# Side-chain substitutions in a minibinder against an eL8-family protein

The target is the ribosomal protein eL8/eL30/eS12/Gadd45 domain-containing protein.

Target sequence: MSKILEKSLKDAHKENQLTMGTKQVLNSIKNSKLIVLSQSVNKEIIEKIESDAKKEKVPLVNFQGTSVALGRLCGLQFRISTISFTSITDANIKSILKDTEAEKKND

Starting binder sequence: GEAEKRALVEKVLREMPKPIDEDITYPFLQALRKEAKARGYSNKEIHRVIDIGDMAIGKYMAQQ

The predicted pose of the binder on its target:
């Protein structure tokens, strides 16, 4: 579990710097700095988000957990399958991407 | 007080399109922030309203 991702999500929620929900994220990719996909996202939706994010050069993180786990990571009382940051530093993006790739390797 | 904040959350939740899912949570929370600000709530009070809203959504969605 990435501690940087957790802190970034919780901080961004407090500052109203997250977009939550698969439809909401899909409709706002242009304003997104980083997109986080849980394992609960439908395959067709993943392909659409990946395609659009590639066009807009927005990095993606495949969170190694369910939508329930992602919601908990944000400090929320409900599940969220897809989240985007509207503001996050490049340094934190890099750290999150590095941590997520390390998790895939070890699992 | 607390009862006033809960009444605000219930009012806004009642006004949201149904069914309440992950794509409604963000608009709902933004509506709560807007209404609390309009009522002159401090930032601390707004955070409390959002916490109550998070719990209300979580309760609603747990039934799915």
């Amino acid at each position: 579990m990435s501690k940087i991702l957790e802190k970034s999500l919780k901080d961004a929620h407090k500052e109203n710097q997250l977009t939550m929900g698969t439809k909401q994220v899909l409709n706002s990719i242009k304003n997104s700095k980083l997109i986080v996909l849980s394992q609960s996202v439908n395959k067709e939706i993943i392909e659409k988000i990946e395609s659009d994010a590639k066009k807009e050069k927005v990095p993606l993180v495949n969170f190694q957990g369910t939508s329930v786990a992602l919601g908990r990571l944000c400090g929320l009382q409900f599940r969220i399958s897809t989240i985007s940051f509207t503001s996050i530093t490049d340094a934190n993006i890099k750290s999150i991407l590095k941590d997520t790739e390390a998790e895939k390797k070890n699992d | 007080g607390e009862a006033e904040k809960r009444a605000l959350v219930e009012k806004v939740l009642r006004e949201m399109p149904k069914p309440i899912d992950e794509d409604i949570t963000y608009p709902f929370l933004q509506a709560l922030r807007k209404e609390a600000k309009a009522r002159g709530y401090s930032n601390k009070e707004i955070h409390r309203v959002i916490d109550i809203g998070d719990m209300a959504i979580g309760k609603y969605m747990a039934q799915q």

All structures here are predictions, and every effect on binding is computed from them rather than measured.

## Trial 1: D54L

Q: Is the binder predicted to bind the target better with D54L?

A: No, worse. Leucine replaces a negatively charged side chain in binder helix 3 with a hydrophobic one. Neither version is placed confidently on the target, so contacts cannot explain the decline. The starting design remains the template, the best design so far, on which the next substitution is made.

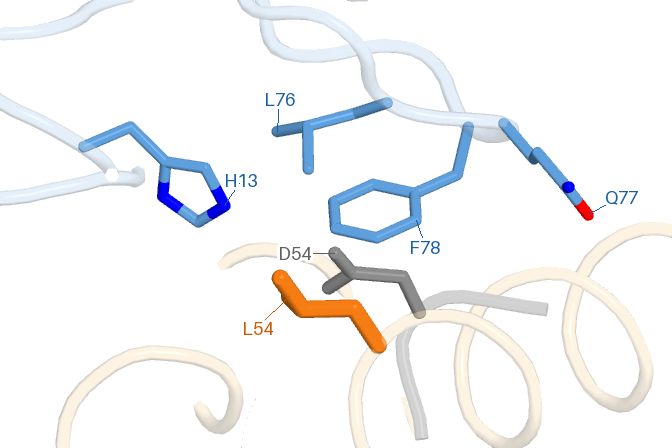
D54L near target H13, L76, Q77 and F78, with the old side chain gray, the new one orange and target residues blue. These views use one predicted model apiece and draw its polar contacts as dashes; only those that persist from model to model count as bonds in the text.

## Trial 2: R33S

Q: Is R33S harmful or helpful in the predictions?

A: Harmful, apparently. Serine takes away arginine's reach and positive charge in binder helix 2. With no reliable model of either complex, the loss cannot be traced to a particular contact. The template keeps R33.

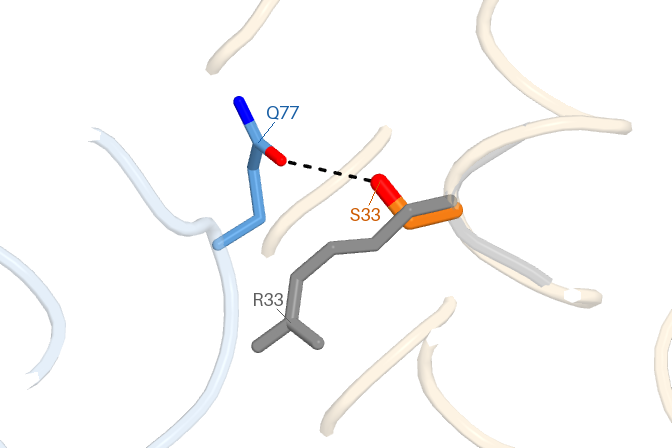
R33S near target Q77, with the old binder laid onto the new pose.

## Trial 3: Q30S

Q: How is Q30S expected to affect recognition of the target?

A: Recognition is predicted to suffer. This position in binder helix 2 stays polar, but its side chain becomes shorter. The binder's placement is uncertain before and after, which leaves the cause open. The template is unchanged.

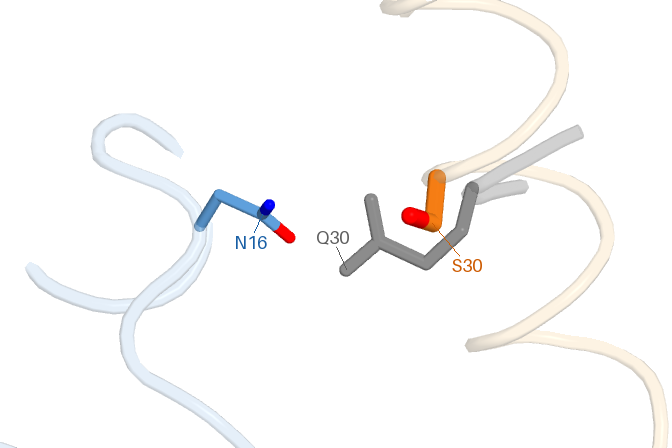
Q30S shown with target N16.

## Trial 4: T25A

Q: Does T25A weaken or strengthen the modelled association with the target?

A: It strengthens it greatly. With threonine at this position in helix 2, the binder has no dependable placement. With alanine it settles onto the target, and binder A25 rests against target F78. Removing threonine's hydroxyl and methyl branches plausibly lets the helix approach the aromatic ring without crowding it or burying a polar group. T25A enters the template.

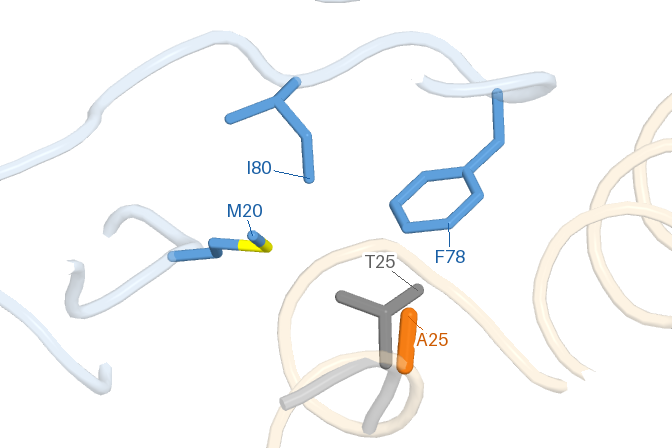
T25A shown with target M20, F78 and I80.

## Trial 5: D54V

Q: Is the binder expected to bind better with D54V?

A: Yes, better. In the template, binder D54 lies against target loop residues L76, Q77 and F78 and hydrogen-bonds to the Q77 backbone. Valine gives up that bond but keeps the same neighbours, so a compact nonpolar group may suit this partly hydrophobic patch better than a charge.

Leucine fares worse in trial 1, but it differs in shape and is tested without T25A, and either difference could matter. D54V joins the template.

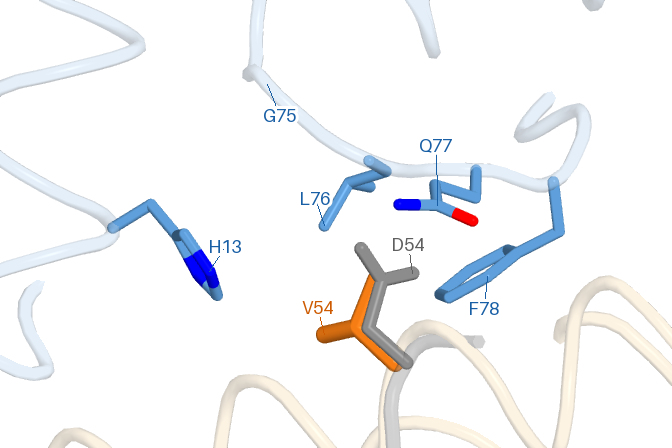
D54V shown with target H13, G75, L76, Q77 and F78.

## Trial 6: D23T

Q: Is D23T harmful or helpful to predicted binding?

A: Very harmful, apparently. Binder D23, in helix 2, sits against target G21 and K23 and hydrogen-bonds to the backbone of T22 and K23. With threonine, the binder can no longer be placed reliably.

Target T22 and K23 begin a helix, where exposed backbone NH groups typically welcome a carboxylate. Threonine's neutral hydroxyl is probably a poor replacement. The template keeps D23.

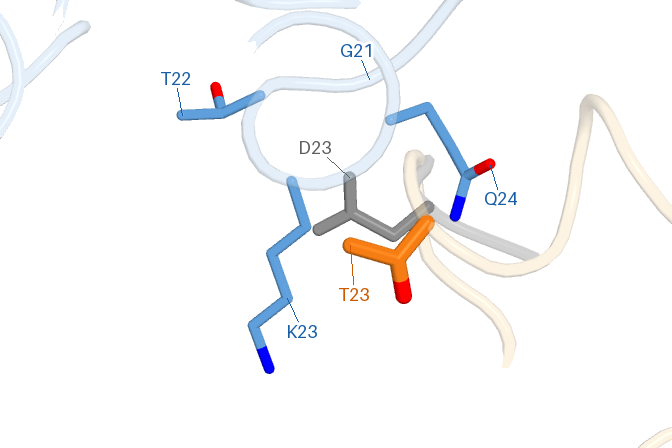
D23T near target G21, T22, K23 and Q24, with the variant laid onto the template's pose.

## Trial 7: R33A

Q: What does R33A do to the binder's recognition of the target?

A: Predicted recognition suffers badly. Binder R33 lies along target loop residue N16 and hydrogen-bonds to it. Alanine has neither the length nor a side-chain donor for that role, and the variant yields no trustworthy complex. This suggests that the arginine helps hold the binder in position. R33 stays.

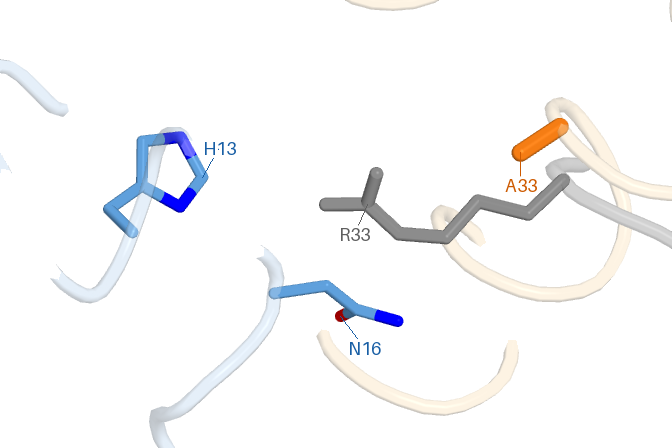
R33A shown with target H13 and N16.

## Trial 8: R33V

Q: Does R33V weaken or strengthen the computed association?

A: It weakens it sharply. Binder V33 only grazes target N16, and the hydrogen bond that arginine makes there is gone. Valine offers more bulk than alanine, but a short nonpolar branch seems of little use opposite a polar asparagine. The template is unchanged.

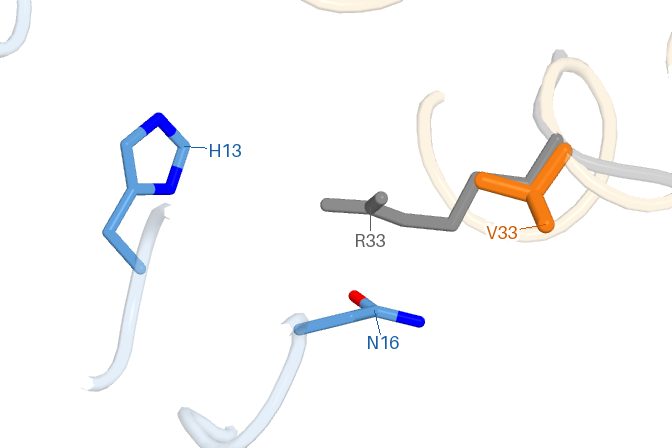
R33V shown with target H13 and N16.

## Trial 9: E22Y

Q: Does E22Y give better predicted binding?

A: No, far worse. Binder E22, in helix 2, nestles against target G21, I80 and S81, and hydrogen-bonds to both the backbone and the side chains of T22 and S81. The tyrosine variant has no clear binding position. A bulky ring with a lone hydroxyl probably cannot reproduce the way a carboxylate bridges the target's helix and neighbouring loop. The template keeps E22.

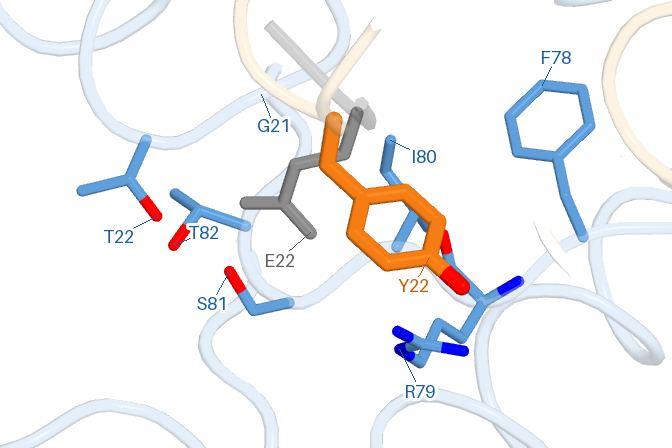
E22Y near target G21, T22, I80 and S81, with the variant laid onto the template's pose.

## Trial 10: I50F

Q: Is I50F predicted to be harmful or helpful?

A: Very harmful, apparently. Binder I50, in helix 3, only brushes target H13, yet phenylalanine leaves the whole complex uncertain. So light a contact does not explain so large a loss. The ring might crowd the target or disturb the binder's own helices, but both are conjecture. I50 stays.

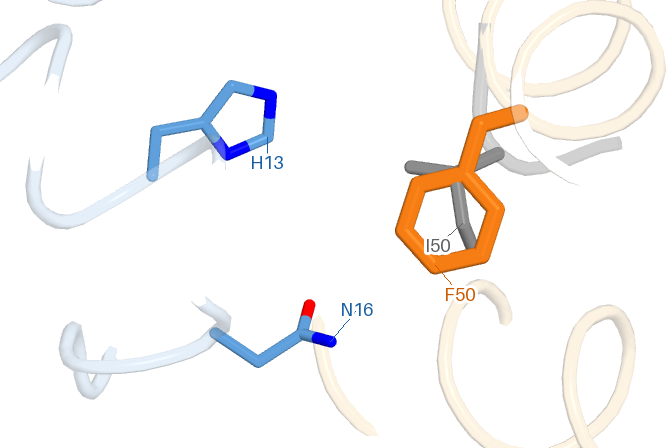
I50F shown with target H13 and N16.

## Trial 11: R33K

Q: Can we work out how R33K affects recognition of the target?

A: Modelled recognition suffers severely. Lysine keeps the positive charge, but where binder R33 hydrogen-bonds to target N16, the variant has no reliable placement at all. Charge alone therefore seems insufficient. Arginine's flat guanidinium group probably supplies a reach and bonding geometry that lysine's amine lacks. The template retains R33.

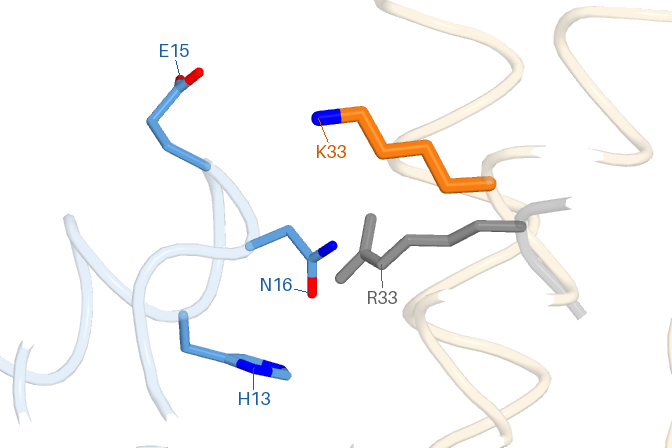
R33K shown with target H13, E15 and N16.

## Trial 12: R33G

Q: Does the R33G variant weaken or strengthen the predicted association?

A: It weakens it greatly. Glycine removes the binder side chain that meets target N16, and the binding arrangement becomes uncertain. Glycine can also loosen a helix, but since serine, alanine, valine and lysine all lose ground too, the simplest inference is that arginine itself is needed. The template is unchanged.

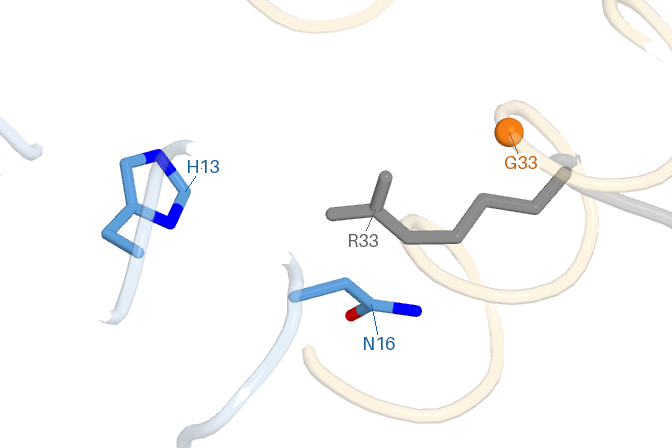
R33G shown with target H13 and N16.

## Trial 13: E22S

Q: Is the binder computed to bind better with E22S?

A: No, worse. Binder S22 makes only glancing contact with target M20, G21, R79 and I80, and glutamate's hydrogen bonds to target T22 and S81 disappear. Serine is presumably too short to span that gap. Elsewhere, binder Q30 gains a hydrogen bond to target N16, which apparently does not make up the loss. E22 stays.

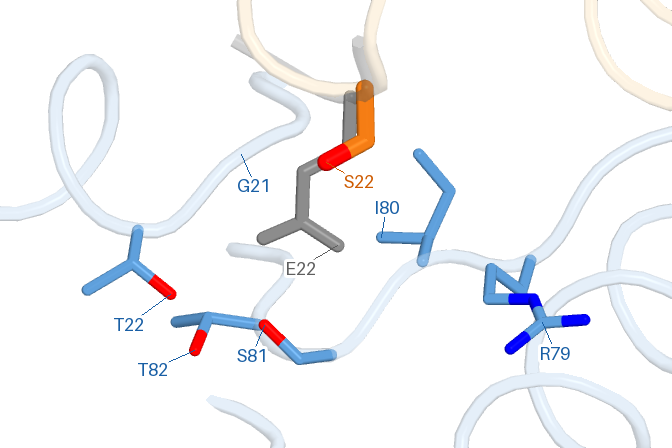
E22S shown with target G21, T22, R79, I80 and S81.

## Trial 14: E22V

Q: Is E22V harmful or helpful to modelled binding?

A: Very harmful, apparently. Valine's side chain cannot form the hydrogen bonds that binder E22 makes with target T22 and S81, and no convincing complex emerges. With aromatic, small polar and branched nonpolar replacements all ranking lower, the site appears to favor a carboxylate on a long, flexible arm. The template keeps E22.

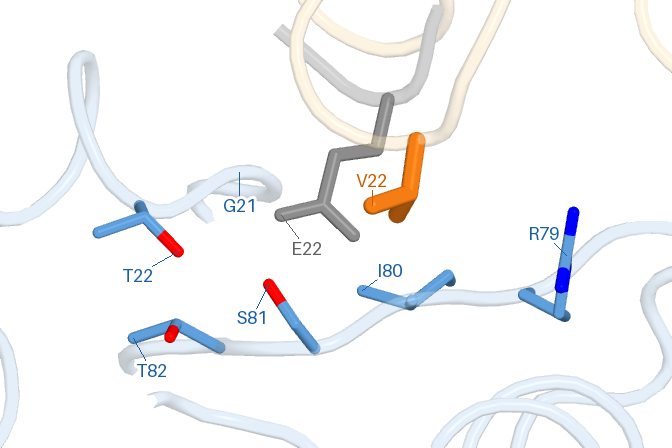
E22V shown with target G21, T22, R79, I80 and S81.

## Trial 15: Q30S

Q: With T25A/D54V in the template, what is the effect of Q30S on recognition?

A: Predicted recognition suffers, as it does in the starting design. Binder Q30 touches target N16 lightly, whereas serine keeps no consistent contact with the target. Binder Y26 also loses its contact with target Q24. The glutamine may help seat helix 2 more than its own faint contact suggests. Q30 stays.

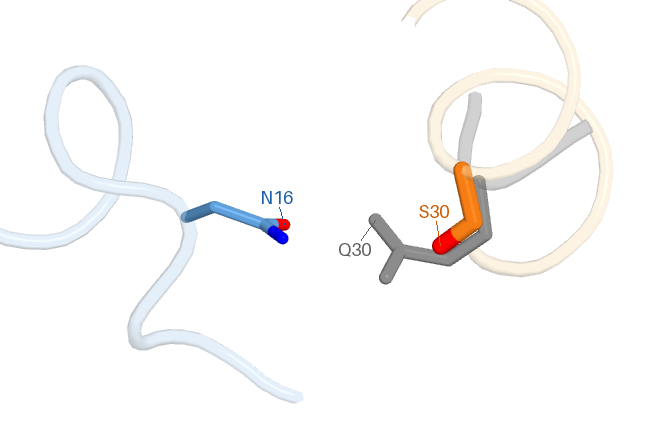
Q30S shown with target N16.

## Trial 16: P27E

Q: Does P27E weaken or strengthen the expected association with the target?

A: It strengthens it greatly in the prediction. Binder P27, in helix 2, simply leans on target Q24, while glutamate hydrogen-bonds to it. Nearby, binder D23 now contacts target Q24 and bonds to its backbone, and binder Q30 gains a hydrogen bond to target N16. Binder V54 loses contact with target F78.

Glutamate is a natural acceptor for glutamine's amide, and removing proline may also let the helix sit more comfortably. This trial cannot separate those effects. P27E enters the template.

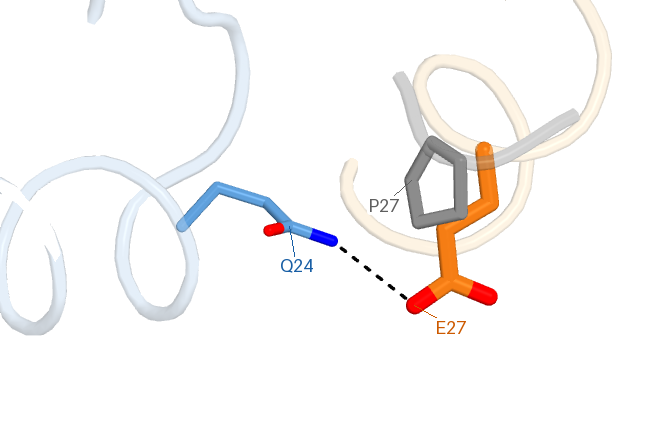
P27E shown with target Q24.

## The best design and what the target favors

The best design in the series is T25A/P27E/D54V. It ranks far above the start in predicted binding, and its interface is modelled with confidence.

Final binder sequence: GEAEKRALVEKVLREMPKPIDEDIAYEFLQALRKEAKARGYSNKEIHRVIDIGVMAIGKYMAQQ

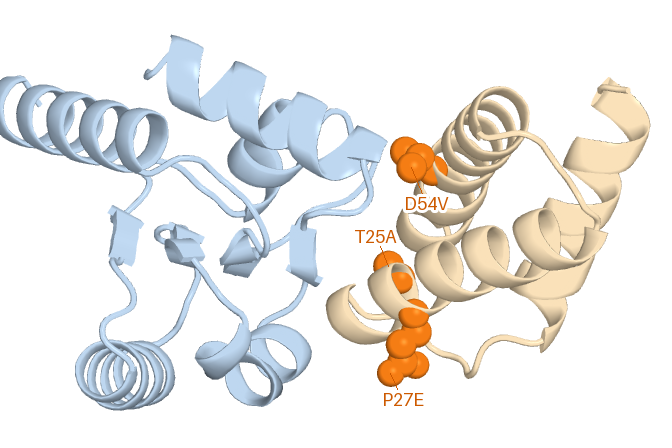
The whole final complex, with the target pale blue, the binder pale orange and side chains that differ from the start as orange spheres.

The predictions favor acidic side chains on binder helix 2, facing the start of the target helix at T22 to Q24. Binder E22 bridges target T22 and S81, binder D23 bonds to the target backbone from T22 to Q24, and binder E27 bonds to target Q24. Further along, long polar side chains are preferred: binder Q30 and R33 both bond to target N16, and R33 also reaches the backbone of target H13.

Facing the target loop from L76 to F78, the predictions favor compact nonpolar residues, with binder A25 against target F78 and binder V54 against target L76 and Q77. Binder I57 and M61 also cover target F78, binder Y26 lies on target T19, M20 and Q24, and binder H47 bonds to the backbone of target K14. These last four binder positions are never varied, so their best side chains remain unknown.

In the binder, the predictions argue against giving up the carboxylates at 22 and 23, shortening Q30 to serine, or replacing R33, even with lysine. They also disfavor threonine at 25, proline at 27, phenylalanine at 50 and aspartate at 54, as well as leucine at 54, at least in the starting design.